# Fitting a minibinder to a BrnT family toxin

This site on a BrnT family toxin from Pseudomonadota poses a problem of mixed chemistry. Arginines and a lysine surround a small helical patch of alanine, threonine and histidine, with acidic residues close by. Any partner has to cover what little nonpolar surface there is while compensating the charged groups that it takes out of water.

Target sequence: MNLDWDEEKRRATLAHRELDFADCAEVFADVTFEFPDKRKDYGEARTVCIGFLKNRMVAVVYMQRGDTRRIISMRKCNEREIKIYRERLAG

Starting binder, 64 residues: QEFSLEAFEEAGDNISREEFENAIAYLKENPSAYEEISKAFSKMSSKQAKEYKSEFEEVWDSLD

The binder meets the site with its third and fourth helices and its C-terminal tail. All structures and binding outcomes here are computed predictions, and none has been measured. Each variant makes one or more substitutions in the running best binder, which is initially the starting design.

## 1. Pro31Ile

Binder Pro31, in helix 3, rests against target Glu8. In the Pro31Ile variant, the predicted interaction is greatly weakened. No reliable binding pose emerges, so there are no contacts to explain the loss, and the starting design stays.

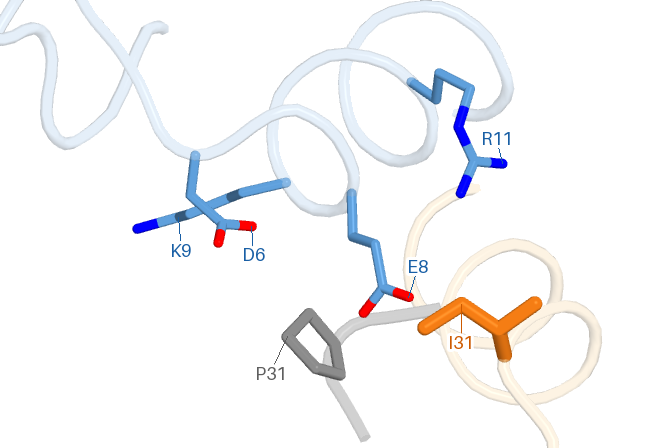
Pro31Ile laid onto the earlier pose, with the old side chain gray, the new one orange, and target Asp6, Glu8, Lys9 and Arg11 blue. The close-ups each come from a single predicted structure, whose polar contacts are dashed; the text counts only contacts that most of the models share.

## 2. Pro31Ile + Glu57Asp

The same replacement beside target Glu8 is paired with a shortening of binder Glu57, which reaches from helix 4 to form a salt bridge with target Arg17. Following these substitutions, the target is predicted to be bound better, and both are carried forward.

Ile31 lies against target Glu8 and Lys9. Asp57 gives up the salt bridge, while binder Trp60 gains contact with target Thr13 and Arg17. Since isoleucine alone fared badly, Glu57Asp makes the difference in this background, perhaps by freeing the arginine to settle against the tryptophan.

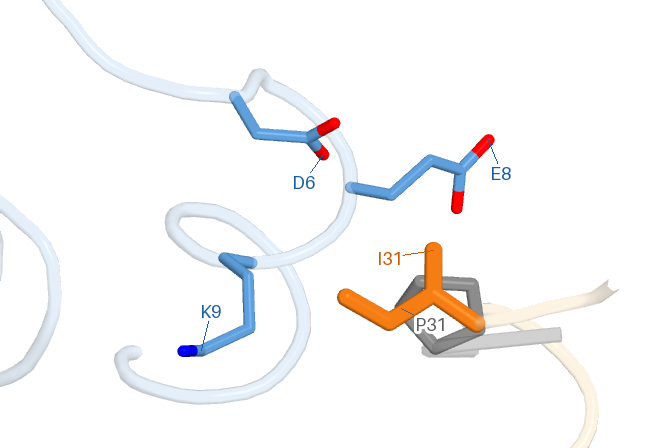
Pro31Ile beside target Asp6, Glu8 and Lys9.

## 3. Leu63Glu

Leu63, in the binder's tail, has a backbone hydrogen bond with target Lys9. If Leu63Glu is tested, it is expected to come out far behind the running best. The binder no longer docks convincingly. A backbone bond does not explain this sensitivity, though leucine may help to position the tail.

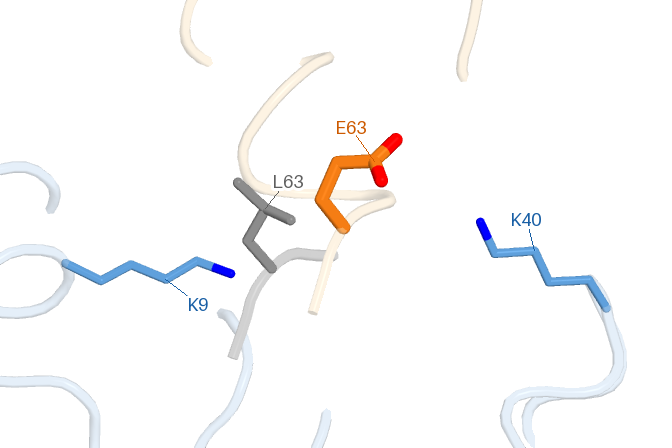
Leu63Glu with target Lys9 and Lys40.

## 4. Glu35Asp

In helix 3, binder Glu35 forms a salt bridge with target Arg11 and leans on target His16. In the Glu35Asp variant, the modelled interaction is strengthened, making this the running best.

Asp35 keeps the salt bridge and hydrogen bonds to the histidine. The shorter side chain seems to place its carboxylate well enough to offset the like charge of target Glu8, which is now close by.

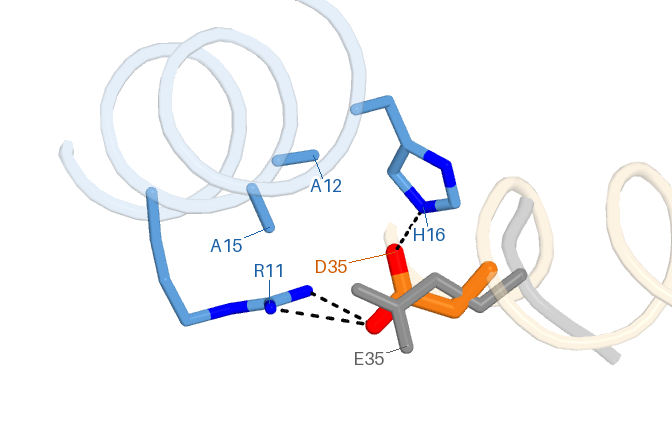
Glu35Asp among target Arg11, Ala12, Ala15 and His16.

## 5. Asp35Val

Valine replaces the binder carboxylate that links target Arg11 and His16. Following Asp35Val, the target is predicted to be bound less well than by the running best. Val35 touches target Ala12, but that small nonpolar contact probably cannot repay the loss of both polar interactions.

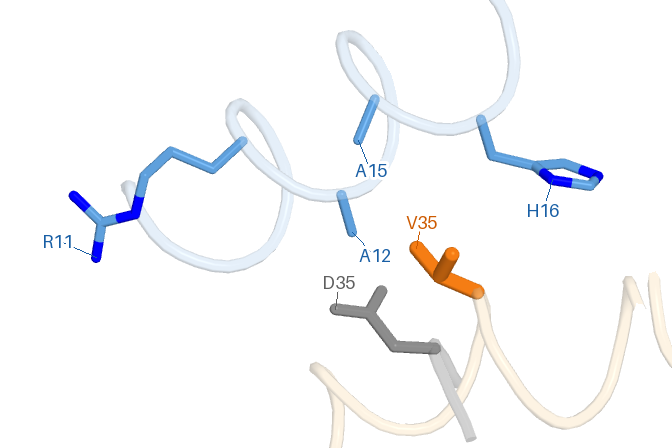
Asp35Val facing target Arg11, Ala12, Ala15 and His16.

## 6. Ser16Thr + Glu18Lys

Binder Ser16, in a loop, and Glu18, in helix 2, have no lasting contact with the target. If this pair is tested, it is expected to fall far behind the running best. Neither new residue engages the target, so the contacts leave the result unexplained.

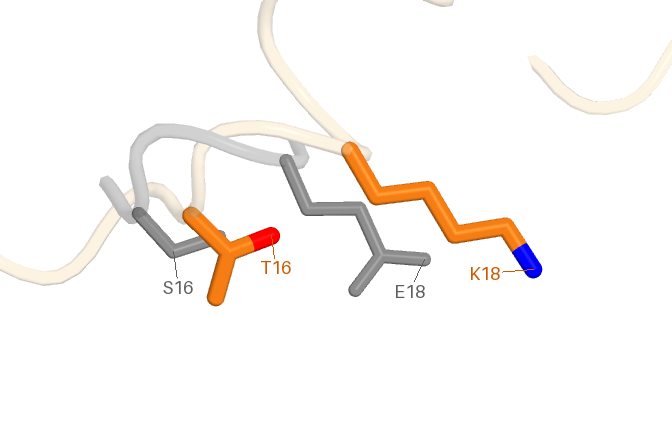
Ser16Thr + Glu18Lys, with no target residue near enough to draw.

## 7. Ser32Lys + Asp57Tyr

Binder Ser32, in helix 3, sits against target Glu8, while binder Asp57 only grazes target Arg17. In this variant, the predicted interaction is weakened. Lys32 still touches the glutamate without forming a salt bridge, and Tyr57 finds no steady partner. Either could account for the loss.

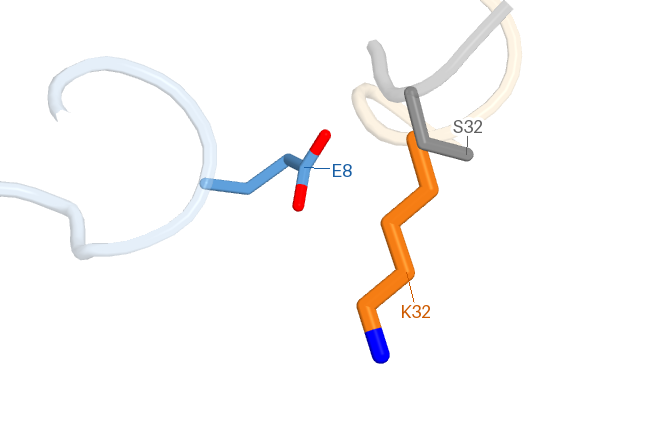
Ser32Lys next to target Glu8.

## 8. Ile31Val + Asp35Ser

Both side chains become smaller: binder Ile31, which covers target Glu8 and Lys9, and binder Asp35, which holds target Arg11 and His16. Following these substitutions, computed binding is worse than for the running best.

Val31 keeps the same neighbours, whereas Ser35 merely brushes target Ala12, Ala15 and His16. The missing carboxylate is the likelier cause, although this variant does not separate the two.

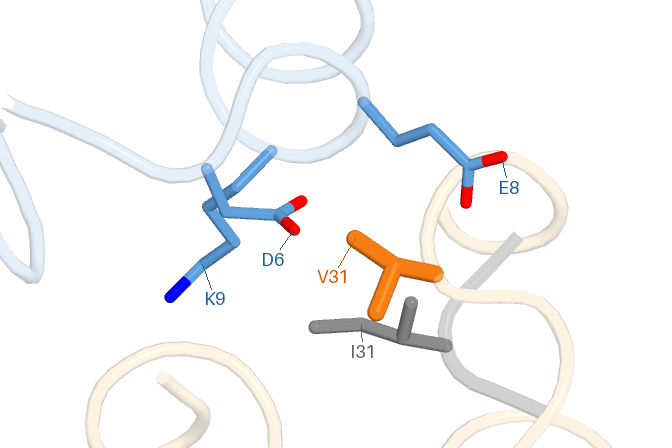
Ile31Val with target Asp6, Glu8 and Lys9.

## 9. Tyr34His + Trp60Tyr

Binder Tyr34, in helix 3, lies against target His16. Binder Trp60, in helix 4, spans target Lys9, Ala12, Thr13 and Arg17, with a backbone hydrogen bond to the lysine. If tested, this variant is expected to trail the running best by a wide margin.

His34 scarcely reaches target Arg17. Tyr60 hydrogen bonds to the threonine but leaves the alanine, and binder Asp35 loses its salt bridge. The smaller, more polar rings may fit this helix less well, but their effects cannot be told apart.

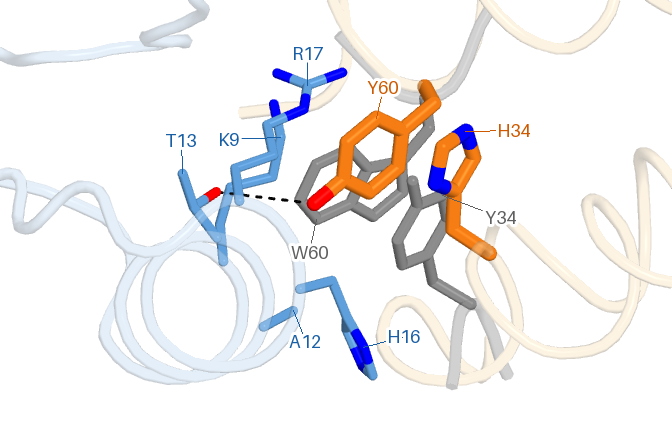
Tyr34His + Trp60Tyr against target Lys9, Ala12, Thr13, His16 and Arg17.

## 10. Glu18Lys + Trp60Phe

A charge reversal at binder Glu18, away from the interface, accompanies a smaller ring in place of Trp60, which covers the patch around target Ala12. In this variant, the modelled interaction is much weakened. No dependable pose is found, leaving the share of each substitution unclear.

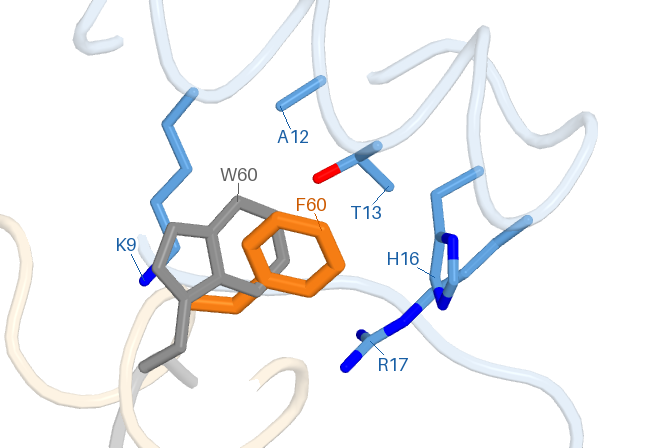
Trp60Phe with target Lys9, Ala12, Thr13, His16 and Arg17.

## 11. Tyr34Leu + Asp64Pro

Binder Tyr34 contacts target His16, and the binder's terminal Asp64 rests on target Arg70 and Ile72, pairing its charge with the arginine. Following these substitutions, the target is predicted to be bound far worse. The binder's placement becomes uncertain, plausibly through loss of the ring, the acidic side chain or both.

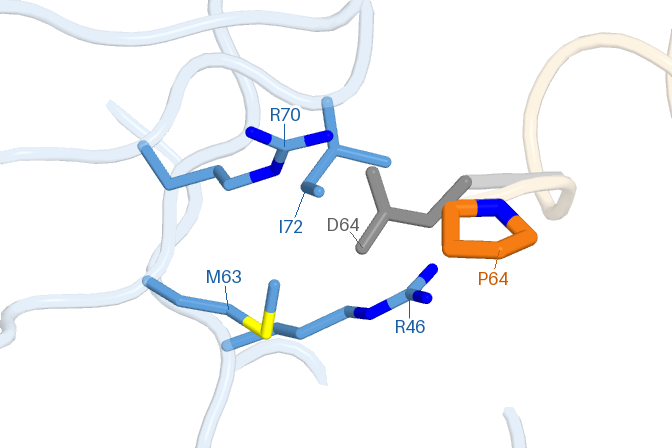
Asp64Pro near target Arg46, Met63, Arg70 and Ile72.

## 12. Trp60Phe

Here the only change is to the binder indole lying across target Lys9, Ala12, Thr13 and Arg17. If Trp60Phe is tested, it is expected to finish far behind the running best. It yields no trustworthy pose. In this background the smaller ring is enough to unsettle the complex, possibly because it covers less surface.

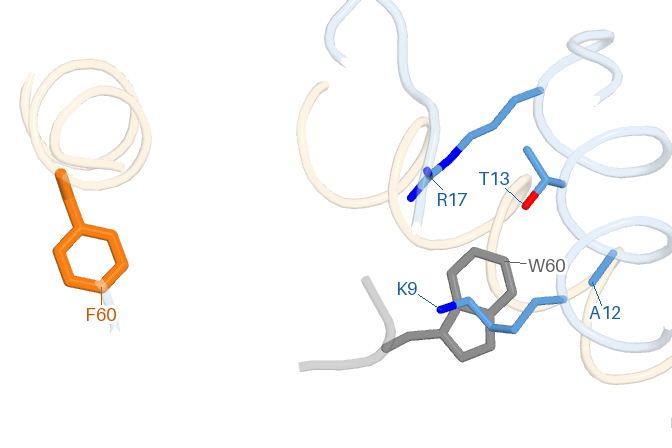
Trp60Phe laid onto the earlier pose, with target Lys9, Ala12, Thr13 and Arg17.

## 13. Ser32His + Ser62Leu

Binder Ser32 touches target Glu8, and binder Ser62, at the end of helix 4, has a backbone hydrogen bond with target Arg46. In this variant, the predicted interaction is sharply weakened.

Both contacts survive and Leu62 adds packing against target Tyr42, while binder Ile31 slips off target Glu8. Added bulk may shift the fit, but such modest changes do not explain so large a loss.

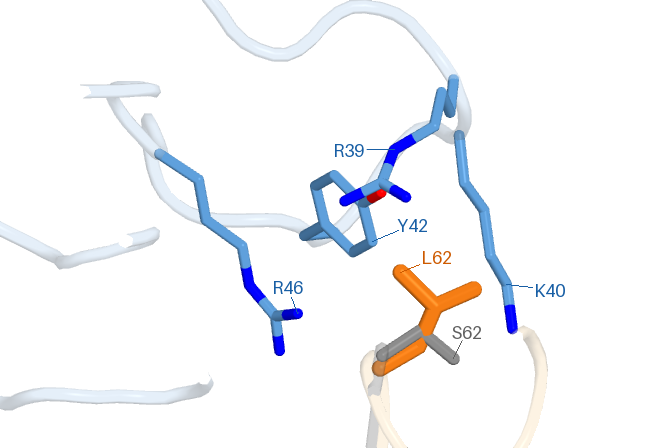
Ser62Leu beside target Arg39, Lys40, Tyr42 and Arg46.

## 14. Asp35Ser + Asp64Tyr

Binder Asp35 and Asp64 form salt bridges with target Arg11 and Arg70, respectively. Following their replacement, computed binding is far poorer than for the running best.

Ser35 only skims target His16. Tyr64 lies against target Asp6 and has a backbone hydrogen bond with target Arg70. Both salt bridges are gone, a likely cost on so basic a surface.

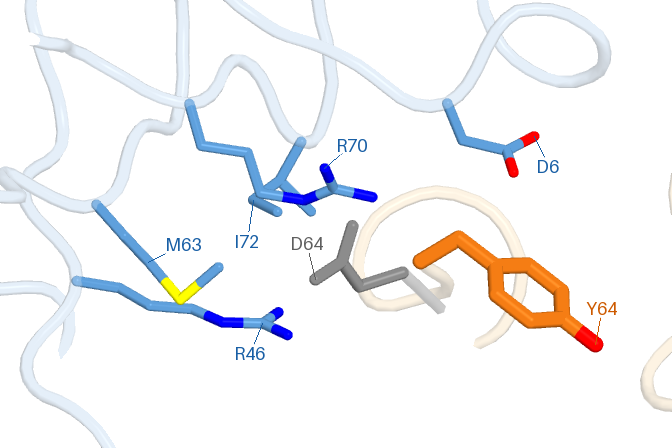
Asp64Tyr among target Asp6, Arg46, Met63, Arg70 and Ile72.

## 15. Asp61Arg + Asp64Glu

Binder Asp61, in helix 4, pairs with target Arg17, touches target Ser73 and has a backbone hydrogen bond with target Lys9. Binder Asp64 pairs with target Arg70. If tested, this variant is expected to land far behind the running best.

No clear pose remains. Glu64 conserves its charge, so repulsion between Arg61 and the basic site is the natural suspect, though it is not isolated here.

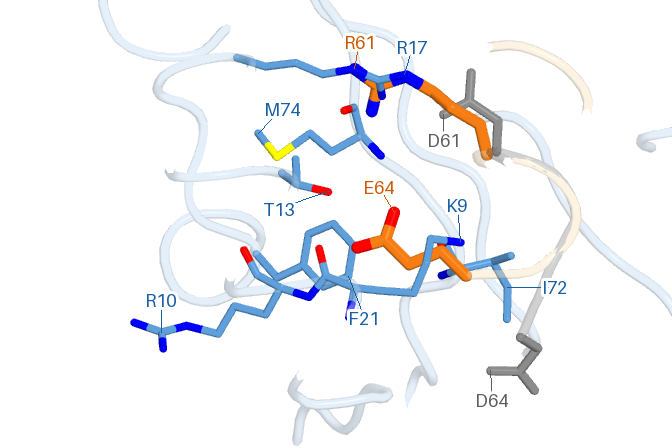
Asp61Arg + Asp64Glu laid onto the earlier pose, with target residues including Lys9, Arg10, Arg17 and Ile72.

## 16. Tyr34Leu + Ser38Phe

Binder Tyr34 presses on target His16, which binder Ser38, a helical turn along, only just reaches. In this variant, the modelled interaction is greatly weakened. The binder cannot be placed with confidence. Removing one ring and adding another may spoil the fit around the histidine.

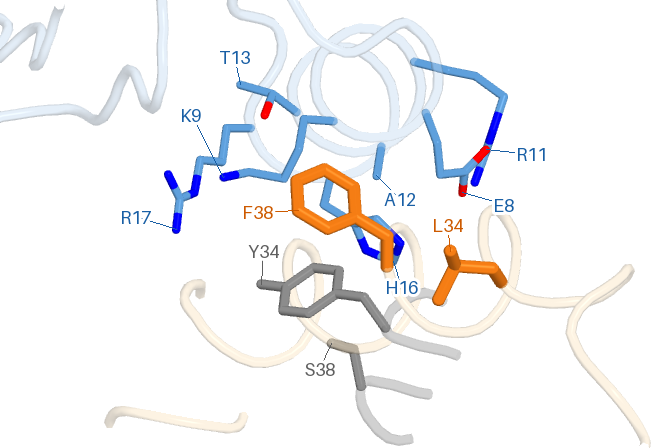
Tyr34Leu + Ser38Phe laid onto the earlier pose, with target residues including Ala12, Thr13, His16 and Arg17.

## 17. Asp35Asn

An amide of similar size replaces the binder carboxylate between target Arg11 and His16. Following Asp35Asn, the target is predicted to be bound far worse than by the running best.

Asn35 makes only glancing contact with target Ala12, Ala15 and His16. Size alone is evidently insufficient, and together with the valine and glutamate results this suggests a preference for a short, negatively charged side chain.

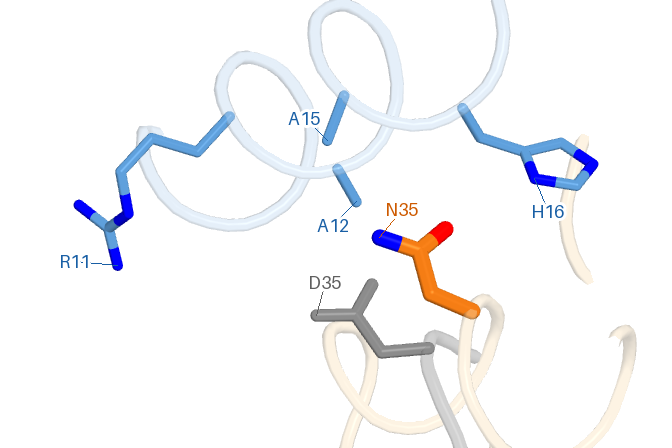
Asp35Asn with target Arg11, Ala12, Ala15 and His16.

## 18. Trp60Glu + Asp61Ala

Binder Trp60 and Asp61 both engage target Lys9 and Arg17, the ring covering them and the acid pairing with the arginine. If this pair is tested, it is expected to come out far behind the running best. No credible pose results, presumably because an acid at position 60 cannot replace both the aromatic surface and its neighbour's salt bridge.

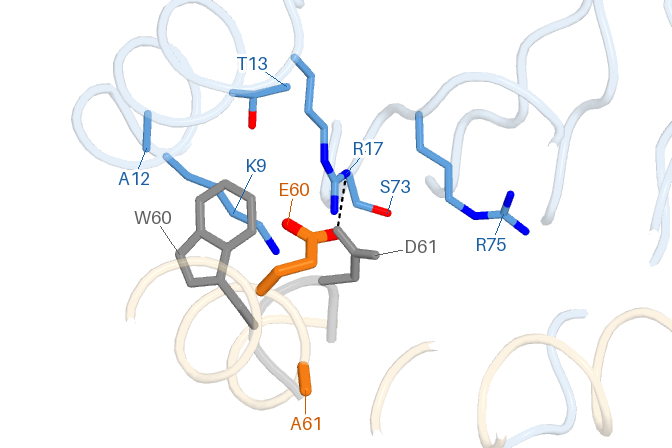
Trp60Glu + Asp61Ala near target Lys9, Ala12, Thr13, Arg17, Ser73 and Arg75.

## 19. Glu51Lys + Trp60Phe

Binder Glu51, in helix 4, has no persistent target contact, while Trp60 covers target Lys9, Ala12, Thr13 and Arg17. In this variant, the predicted interaction is strengthened, and both substitutions are kept.

Phe60 retains those contacts apart from the threonine. Binder Tyr34 gains a hydrogen bond to target Arg17, and binder Asp35 and Ser38 close against target His16, although Asp35 loses its bridge to target Arg11. Because Trp60Phe alone fared badly, Glu51Lys accounts for the rescue. Lys51 has no steady target contact either, so its effect is probably indirect, perhaps through the seating of the helices.

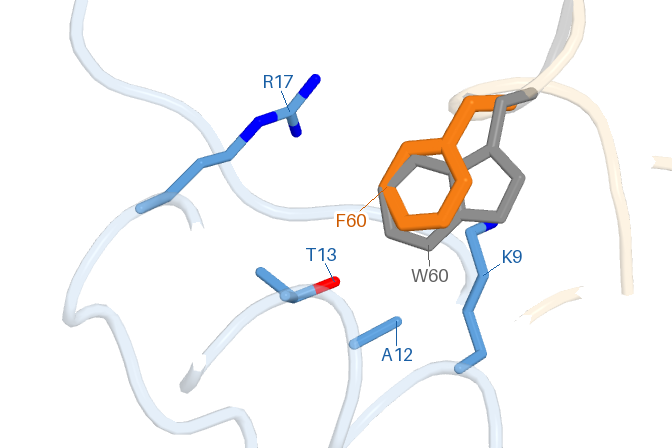
Trp60Phe against target Lys9, Ala12, Thr13 and Arg17.

## What this target wants from a binder

The best design overall is variant 19, which carries Pro31Ile + Glu35Asp + Glu51Lys + Glu57Asp + Trp60Phe. It is predicted to bind far better than the start, with a confidently modelled interface.

Final sequence: QEFSLEAFEEAGDNISREEFENAIAYLKENISAYDEISKAFSKMSSKQAKKYKSEFDEVFDSLD

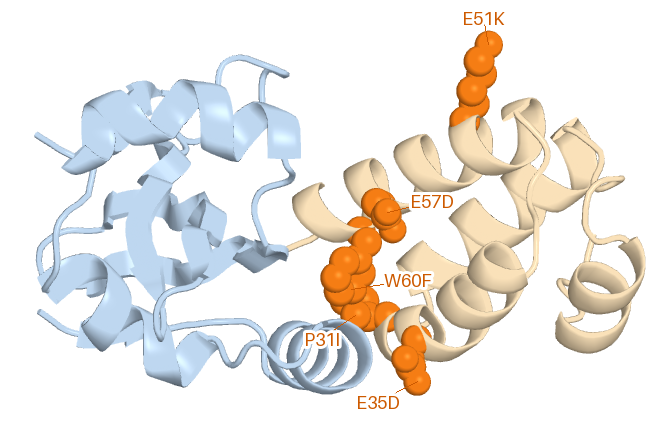
The final complex, with the target pale blue, the binder pale orange and the side chains that differ from the start as orange spheres.

On binder helix 3, the predictions favor isoleucine at 31 against target Glu8 and Lys9, and a group around target His16: tyrosine at 34, a short acid at 35 and a small serine at 38. Asp35 has the most direct support, outperforming glutamate, valine and asparagine in single substitutions.

On helix 4 and the tail, they favor an aromatic ring at 60 over target Lys9, Ala12 and Arg17, with aspartates at 61 and 64 to meet target Arg17 and Arg70. Binder Ser62 and Leu63 supply backbone hydrogen bonds and are best retained. The evidence for positions 34, 38, 61, 62 and 64 comes only from paired substitutions.

The predictions disfavor removing these interface acids, putting an acid at 63, and the tested pairs that enlarge the serines. They also make context important: Ile31 is favored together with Asp57, and Phe60 together with Lys51, although the isoleucine and the phenylalanine each fare badly when introduced alone.